# Antibody Fv designs against a Bacillales WGR domain-containing protein

Target, a WGR domain-containing protein from Bacillales (possibly a single domain of it): MMLYKKVGAETKFWEVWKNGRSVTVHQGTVGTAGETEELELRLFQSAGRLMKQLADEKIRTGFEPMDEDEMYELVVQYRSEEGGMPDTSDERQVIDDLLDDCLEGTGNGFCDGMGTFSTFYYVLDLDKAFRTITEELAKHGFPDNIEIAYSEPGKDEYISLHPEGAMFVLMEDDDD

Starting antibody Fv: VH: QVQLVQSGAEVKKPGSSVKVSCKASGGTFSSEVISWVRQAPGQGLEWMGSIMPFIILKNYAQKFQGRVTITADESTSTAYMELSSLRSEDTAVYYCARIENGAFDHWGQGTLVTVSS VL: DIQMTQSPSSVSASVGDRVTITCRASQGISYFLNWYQQKPGKAPKLLIYAASTLDSGVPSRFSGSGSGTDFTLTISSLQPEDFATYYCQQGYYGRTFGQGTKVEIK

Backbone model:
Amino acid sequence: MMLYKKVGAETKFWEVWKNGRSVTVHQGTVGTAGETEELELRLFQSAGRLMKQLADEKIRTGFEPMDEDEMYELVVQYRSEEGGMPDTSDERQVIDDLLDDCLEGTGNGFCDGMGTFSTFYYVLDLDKAFRTITEELAKHGFPDNIEIAYSEPGKDEYISLHPEGAMFVLMEDDDD
Amino acid sequence: QVQLVQSGAEVKKPGSSVKVSCKASGGTFSSEVISWVRQAPGQGLEWMGSIMPFIILKNYAQKFQGRVTITADESTSTAYMELSSLRSEDTAVYYCARIENGAFDHWGQGTLVTVSS
Amino acid sequence: DIQMTQSPSSVSASVGDRVTITCRASQGISYFLNWYQQKPGKAPKLLIYAASTLDSGVPSRFSGSGSGTDFTLTISSLQPEDFATYYCQQGYYGRTFGQGTKVEIK
């Protein structure tokens, strides 16, 4: 369960999930690590009911459910000497996990799906999301084989963010 | 056809700031990447940074991080570059350029900024 | 930052000569390498993008090759209008120019 609220020029995030015999709450400003709190379940207390109660309280303060129609799509495409790097590649999986973790950890997005040579994310604040992932990649030796592009909410045209100003064409596994 | 017209030459004192404008016409300003490149007298080319105006996404060269601010005004199709804490080595011709196919395919006429005491 | 190293720094040549300029990146940049020509007092002019693609209107005597870290610009038969300074530029991560190569009349 993930909720958002616009507060001036910033967006706040709030999310909740079940974690064994506890409920975890993670909240903060989109693009920051935020704060995490663990709430232990009482005897006979339902995790689902507690999460719904907490979410209803947040909604009353003006938080809203995530609307994918208002989010940017961010695509990371993997190249190799043979064309593209498939989703079964160990190298790609390490990068996919890194990017998913840093977007989710900052309340700014999540993985939407995987194509043959590309991984797709919904992100709320595009600029912050791009900075988050590129700074994280730089810490691990920035890869020499990726392209990063975005699509505006409700659009299906991709515009390159990395390499900046390049032409972006979504690669397909076309054996026809 | 794309045209980039820059503001006129400026003379500045050390420690001050300069703001150069770049007005674009003949293209779709919001989807274009506008960059700033400078060239000191007798020296090579040096990229300073870029902006994508629609999403206000900015990338700066590490050398200029903290001193350069690149902005855009979509309503006037104009990009701006502001360089603060000017020094004599900032004396240069400042170009704006459009990026297409990953390259600077169109350049403004250049703006000479002279920093002298 | 990705450093770009051009060689040579200058070339003294005659009309009709073949001129070769090399550019090396400090790390892999795939094919995201561009070449520019600049004459005194003028803005640079794009010659080649994506390592080997000629920009519209560029004479066929110019050619580019390479990928990864090593790139070459070749002028097959130098013309009077080709005396200029040439720059390579990577556009993969940030943007970095080589120091330039001045092509002079012998």

The site included a target loop at Pro163 to Ala166, another at Phe142 to Asn145, nearby strand residues such as Tyr150 and Leu161, and a helix bearing Leu126, Asp127, Phe130 and Arg131. At the start, heavy-chain CDR2 lay against the helix and strands, light-chain CDR3 reached both loops, and both chains met target Glu164.

All structures and effects described here came from computation, not from experiment. Each design was built on and compared with the baseline, the best design up to that point. Residues are numbered sequentially along each chain, not by an antibody numbering scheme.

## Heavy-chain CDR2 and the rim of the site

With lysine in place of heavy-chain Ser50, computed binding went down, and the baseline stayed as it was. Serine had hydrogen-bonded to target Glu164, whereas the lysine design could not be placed on the target with confidence. A positive charge might seem suited to glutamate, but the long side chain may not have fitted the space.

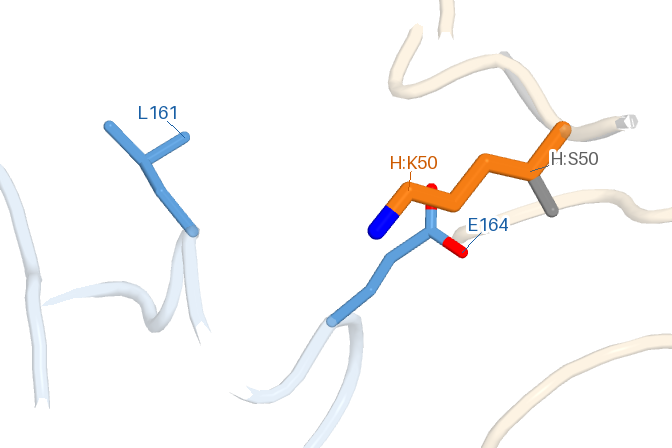
Lysine in place of heavy-chain Ser50, overlaid on the earlier pose near target Leu161 and Glu164, with the old side chain gray, the new one orange and target residues blue. The close-ups each come from a single predicted structure, whose polar contacts are dashed; the text counts only contacts that most of the models share.

Lysine in place of heavy-chain Phe54, together with tyrosine in place of light-chain Phe32, raised computed binding, and both entered the baseline. Phenylalanine 54 had only rested against target Glu152, while lysine formed a salt bridge with it. Tyrosine kept the ring contact with target Pro163 and added a hydrogen bond to target Glu147. Each mutation gave an acidic group a polar partner, a plausible source of the gain, though their shares were not separated here.

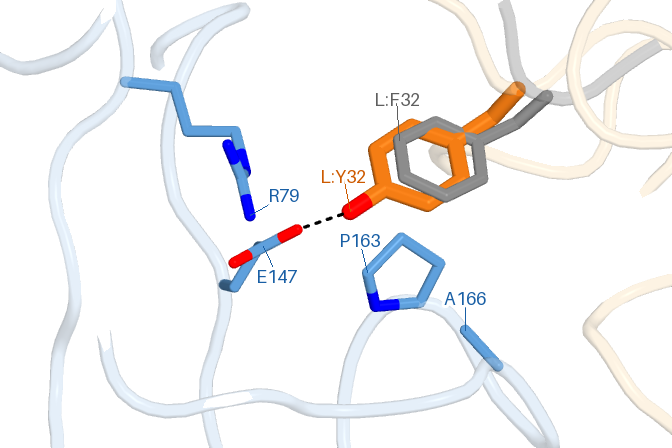
Tyrosine in place of light-chain Phe32, with target Arg79, Glu147, Pro163 and Ala166.

Aspartate in place of heavy-chain Glu100 left computed binding about level and was not kept. Both acids only grazed target Gly165, so shortening the side chain apparently altered little at the interface.

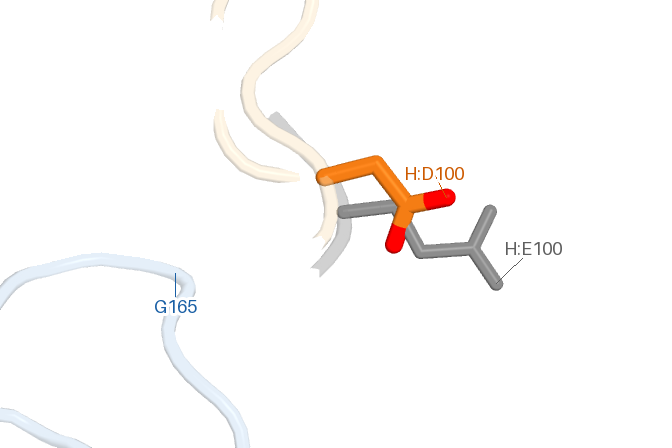
Aspartate in place of heavy-chain Glu100, beside target Gly165.

Computed binding fell with glycine in place of heavy-chain Leu57, so leucine stayed. It had packed against Asp127 and Phe130 on the target helix, whereas glycine only brushed Asp127. Removing the side chain probably left this partly hydrophobic surface uncovered, and may also have loosened the antibody loop.

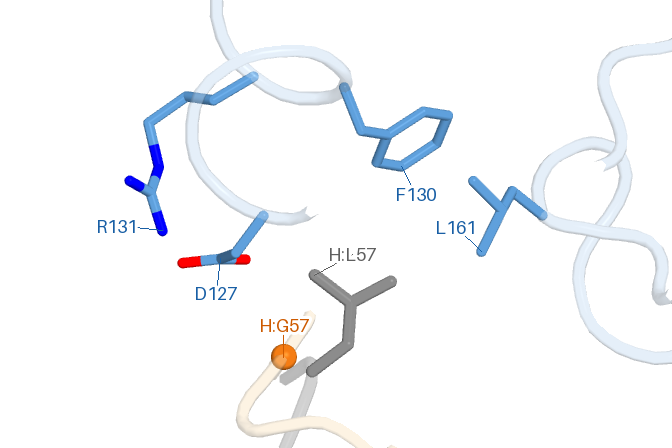
Glycine in place of heavy-chain Leu57, with target Asp127, Phe130, Arg131 and Leu161.

A design with arginine in place of heavy-chain Lys58 and serine in place of light-chain Gly91 made no real difference to computed binding, and neither was retained. Residue 58 went from a faint contact with target Arg131 to a hydrogen bond through its own backbone, something lysine had also managed in the starting model. Serine, like glycine, skimmed target Pro163, and it came close to Glu164. Neither new side chain found a firm partner.

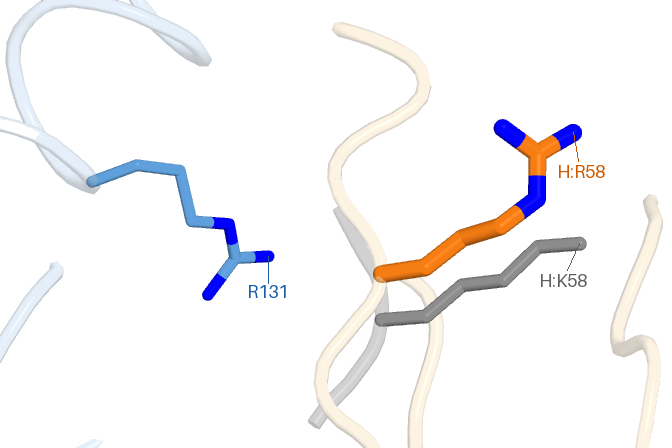
Arginine in place of heavy-chain Lys58, beside target Arg131.

Alanine in place of light-chain Tyr32 kept computed binding roughly where it was, and the baseline held on to tyrosine. Alanine lost both the hydrogen bond to target Glu147 and the packing on Pro163, so the contacts did not explain the result. It suggested that the earlier paired gain owed more to heavy-chain Lys54, although that mutation was never tested alone.

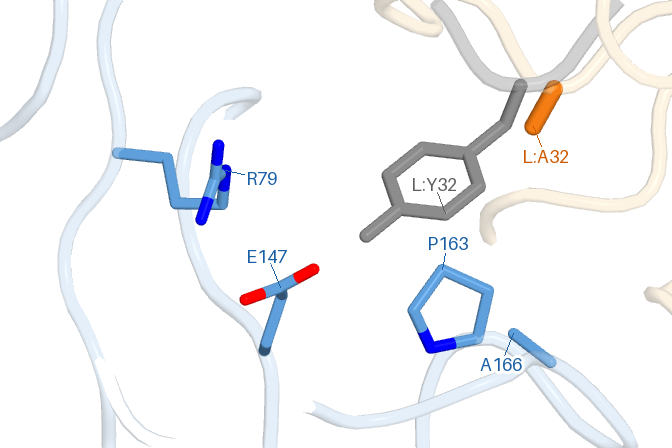
Alanine in place of light-chain Tyr32, with target Arg79, Glu147, Pro163 and Ala166.

## The target loops and their flanks

With alanine in place of heavy-chain Gly102, computed binding went up, and this design became the baseline. The backbone hydrogen bond to target Gly165 persisted, and the new methyl group packed against target Ala166. It probably filled a small nonpolar gap without disturbing the pairing of the two backbones.

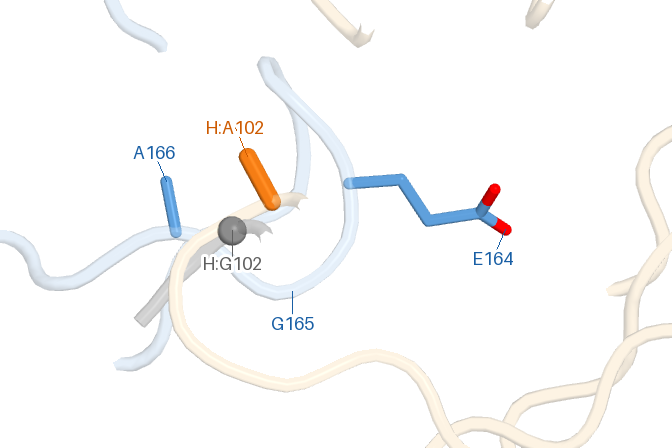
Alanine in place of heavy-chain Gly102, with target Glu164, Gly165 and Ala166.

The next design combined aspartate in place of heavy-chain Lys58, histidine in place of light-chain Gly28 and valine in place of light-chain Tyr93. Computed binding dropped, and none was carried forward. Aspartate added a salt bridge with target Arg131 to the existing backbone bond, and histidine pressed against target Asp144, which glycine had scarcely reached. Valine, however, gave up tyrosine's packing on target Phe142 and His162, retaining only a slight touch on the histidine.

Elsewhere, heavy-chain Asn59 lost its hydrogen bond to target Glu164, and light-chain Tyr92 no longer packed on target Phe142 and Asp144. These losses seemed to outweigh the new contacts, but no single mutation could be blamed.

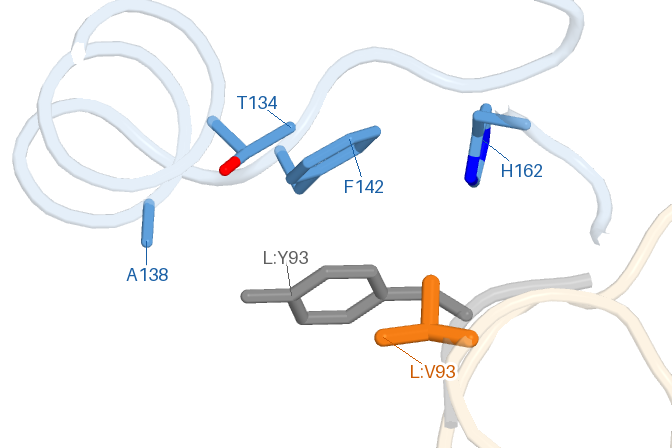
Valine in place of light-chain Tyr93, with target Thr134, Ala138, Phe142 and His162.

Arginine in place of heavy-chain Lys54, paired with glycine in place of light-chain Tyr32, lowered computed binding, and the baseline was unchanged. Arginine preserved the salt bridge with target Glu152 and added packing on Ile159, while glycine lost the contacts with target Glu147 and Pro163. Alanine had shed those same contacts at no clear cost, so their loss was an incomplete explanation. Glycine's flexibility or arginine's bulk could have contributed.

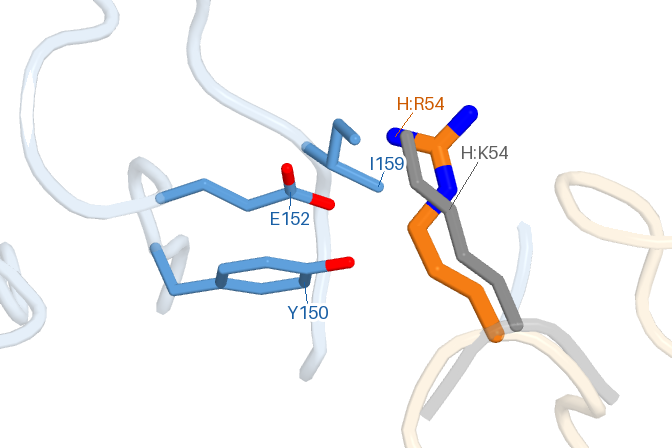
Arginine in place of heavy-chain Lys54, with target Tyr150, Glu152 and Ile159.

## The patch at Leu126, Tyr150 and Leu161

Computed binding held about steady with valine in place of heavy-chain Ile55, and the mutation was not adopted at this stage. Both branched side chains packed on target Leu126 and Tyr150, so isoleucine's extra carbon appeared dispensable.

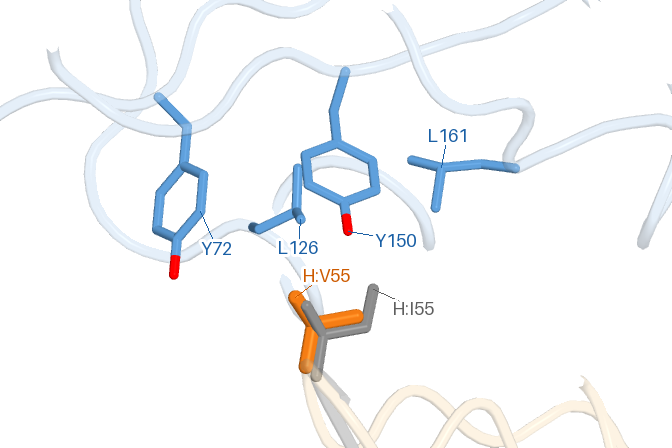
Valine in place of heavy-chain Ile55, with target Tyr72, Leu126, Tyr150 and Leu161.

Glutamine in place of heavy-chain Met52, leucine in place of heavy-chain Ile55 and serine in place of light-chain Tyr92 together sent computed binding sharply down, and all were discarded. Leucine kept the contacts with target Leu126 and Tyr150. Methionine had packed on target Leu161, but the more polar glutamine only skirted it, along with Tyr150 and Ile159.

The widest loss was at light-chain position 92. Tyrosine had lain against target Phe142, Pro143, Asp144, His162 and Pro163, with hydrogen bonds to His162 and to the backbone of Pro143, Asn145 and Ile146. Serine kept only the bond from its own backbone to His162. Losing a ring that spanned both loops was a likely cause, though the mutation was not isolated.

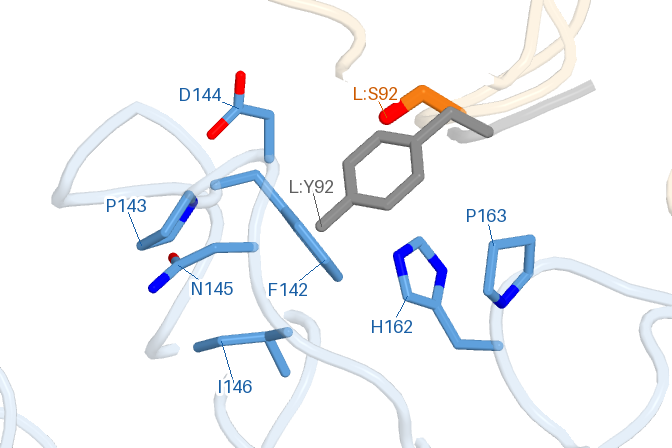
Serine in place of light-chain Tyr92, with target Phe142 to Ile146, His162 and Pro163.

Computed binding rose for a design with isoleucine in place of heavy-chain Val33, isoleucine in place of heavy-chain Leu57 and alanine in place of light-chain Gly91. All three joined the baseline. Residue 33 still packed on target Glu164, and residue 91 remained at the fringe of target Pro163. Isoleucine 57 kept leucine's contacts with target Asp127 and Phe130 and also reached Leu126 and Leu161. Broader hydrophobic coverage would fit both this gain and the loss with glycine, but the other mutations may have helped too.

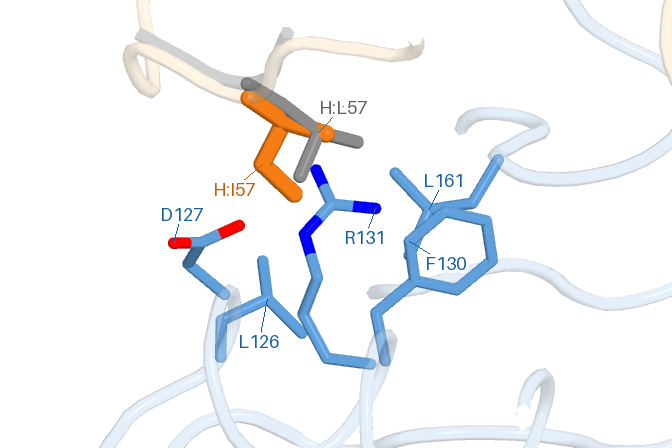
Isoleucine in place of heavy-chain Leu57, with target Leu126, Asp127, Phe130, Arg131 and Leu161.

Valine in place of heavy-chain Ile55 returned, now with aspartate in place of heavy-chain Ile56 and proline in place of light-chain Ser30. Computed binding went up, and this became the baseline. Valine packed on target Leu126 and Tyr150, where isoleucine in the preceding model had met only Tyr150. Residue 56 had no stable target contact before or after. Proline settled against target Asp144, which serine had hardly touched, and may have stiffened its own loop. Since valine alone had been neutral earlier, the other mutations or the changed surroundings probably mattered.

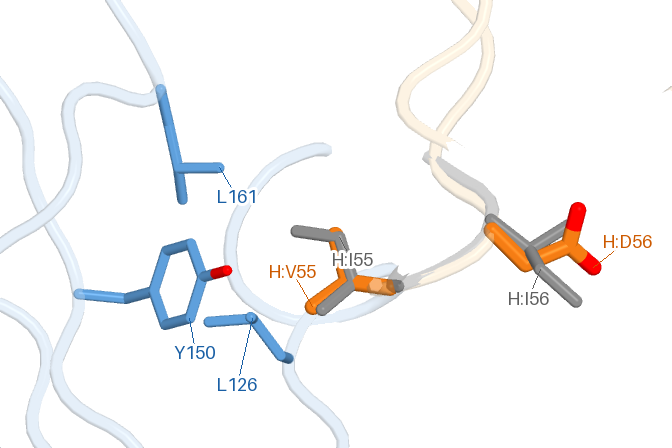
Valine and aspartate in place of heavy-chain Ile55 and Ile56, with target Leu126, Tyr150 and Leu161.

## Around Glu164

With threonine in place of heavy-chain Ser50, proline in place of heavy-chain Ala102 and phenylalanine in place of light-chain Tyr32, computed binding fell steeply, and the baseline stood. No reliable pose emerged, so the new contacts were unknown. Threonine might have crowded the space where serine bonded to target Glu164. Proline lacks a backbone NH and could have disrupted the pairing with target Gly165. Phenylalanine could not hydrogen-bond to target Glu147, but the alanine result made that a less likely cause.

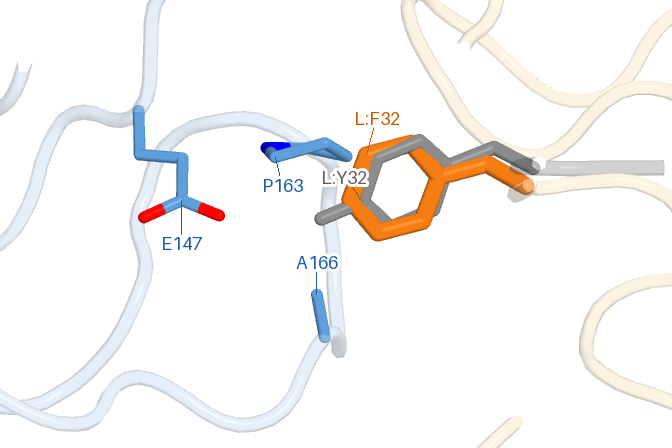
Phenylalanine in place of light-chain Tyr32, overlaid on the earlier pose with target Glu147, Pro163 and Ala166.

Tyrosine in place of heavy-chain Ile99, along with tryptophan in place of light-chain Tyr31, took computed binding far down, and neither was kept. Isoleucine had packed on target Glu164 and Gly165, while tyrosine met only Glu164. Light-chain Arg95 also lost its hydrogen bond to the Glu164 backbone. Tryptophan made just glancing contact with target Arg79 and Glu82, from a position previously without a stable contact. The larger ring at position 99 may have displaced the target loop, though the two mutations were not separated.

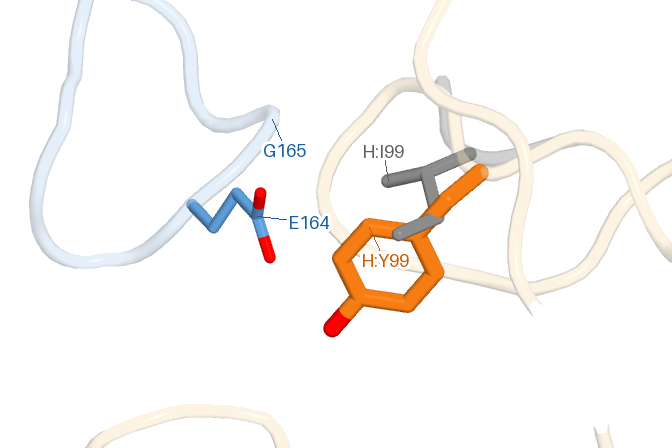
Tyrosine in place of heavy-chain Ile99, with target Glu164 and Gly165.

Phenylalanine in place of heavy-chain Ile33 left computed binding essentially unchanged, so isoleucine remained. The ring kept the contact with target Glu164 and reached Leu161. Heavy-chain Met52 also gained packing on target Tyr150, as did heavy-chain Ile57 on target Phe130 and Leu161. The contacts did not reveal why this extra packing brought no gain.

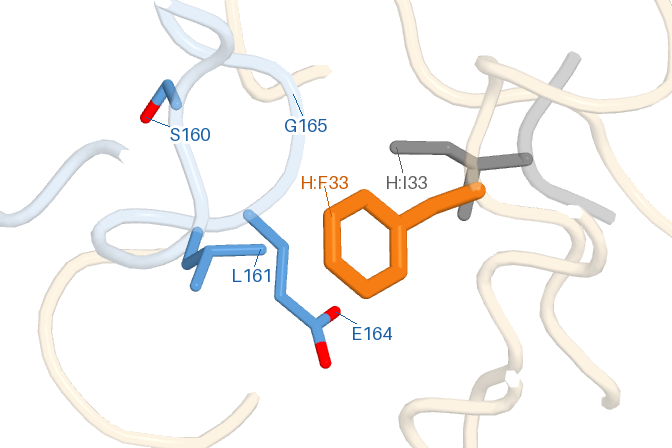
Phenylalanine in place of heavy-chain Ile33, with target Ser160, Leu161, Glu164 and Gly165.

A design with proline in place of heavy-chain Ser50, valine in place of light-chain Gly28 and asparagine in place of light-chain Tyr31 showed a large drop in computed binding and was not taken further. Proline packed against target Glu164 but could not supply serine's hydrogen bond, and heavy-chain Asn59 lost its bond to that glutamate too. Valine made firmer contact with target Asp144 than glycine had, while residue 31 still had no lasting target contact. Depriving the carboxylate of polar partners was a plausible cause, although proline was not tested alone.

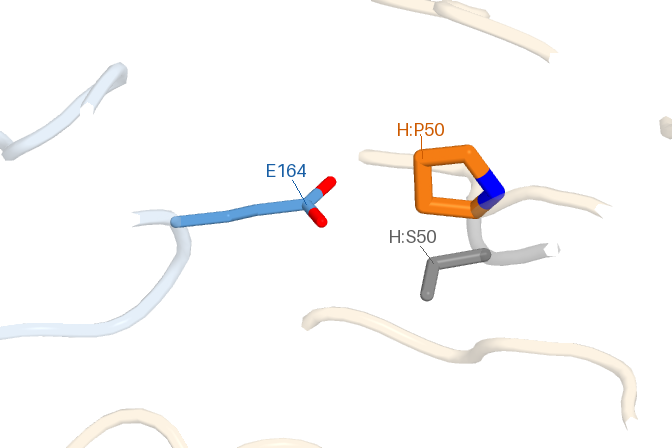
Proline in place of heavy-chain Ser50, beside target Glu164.

## The interface as a whole

The best design overall was the baseline formed when heavy-chain Val55 and Asp56 and light-chain Pro30 were added. It also carried heavy-chain Ile33, Lys54, Ile57 and Ala102, and light-chain Tyr32 and Ala91. Its computed binding was far above that of the start, and its interface was predicted with confidence.

Final sequence: VH: QVQLVQSGAEVKKPGSSVKVSCKASGGTFSSEIISWVRQAPGQGLEWMGSIMPKVDIKNYAQKFQGRVTITADESTSTAYMELSSLRSEDTAVYYCARIENAAFDHWGQGTLVTVSS VL: DIQMTQSPSSVSASVGDRVTITCRASQGIPYYLNWYQQKPGKAPKLLIYAASTLDSGVPSRFSGSGSGTDFTLTISSLQPEDFATYYCQQAYYGRTFGQGTKVEIK

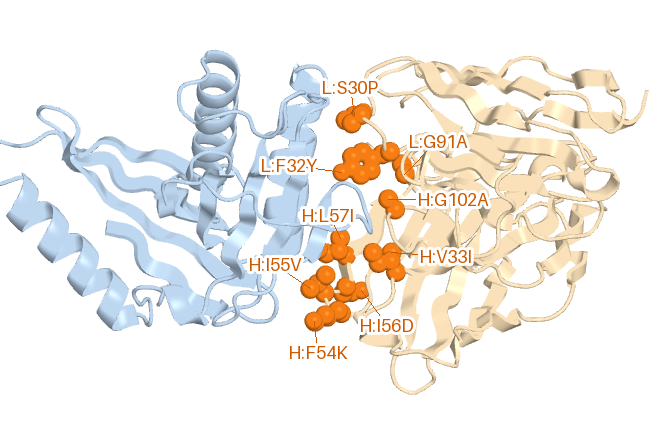
The whole final complex, with the target pale blue, the antibody pale orange and side chains that differ from the start as orange spheres.

The predictions favored a polar setting for target Glu164: hydrogen bonds from heavy-chain Ser50 and Asn59 and a salt bridge from light-chain Arg95, with heavy-chain Ile99 packed alongside. Next to it, they favored backbone bonds from heavy-chain Asn101 and Ala102 to target Gly165, and a small methyl group against target Ala166. Light-chain Tyr92 and Tyr93 supplied aromatic cover around target Phe142, with Tyr92 also hydrogen-bonding into that loop and spanning across to His162 and Pro163.

On the helix and strands, the favored designs had hydrophobic side chains at heavy-chain positions 52, 55 and 57, facing target Leu161, Tyr150 and Leu126, and lysine at position 54 opposite target Glu152. Heavy-chain positions 33 and 100 and light-chain position 32 each tolerated a substitution with little predicted effect.

The models argued most directly against lysine at heavy-chain position 50 and glycine at position 57. From combined mutations, and so with less certainty, they also disfavored other replacements of heavy-chain Ser50, a ring in place of heavy-chain Ile99, proline at heavy-chain position 102, and small side chains in place of light-chain Tyr92 or Tyr93. New contacts at the rim did not raise computed binding in any design that also lost bonds to target Glu164.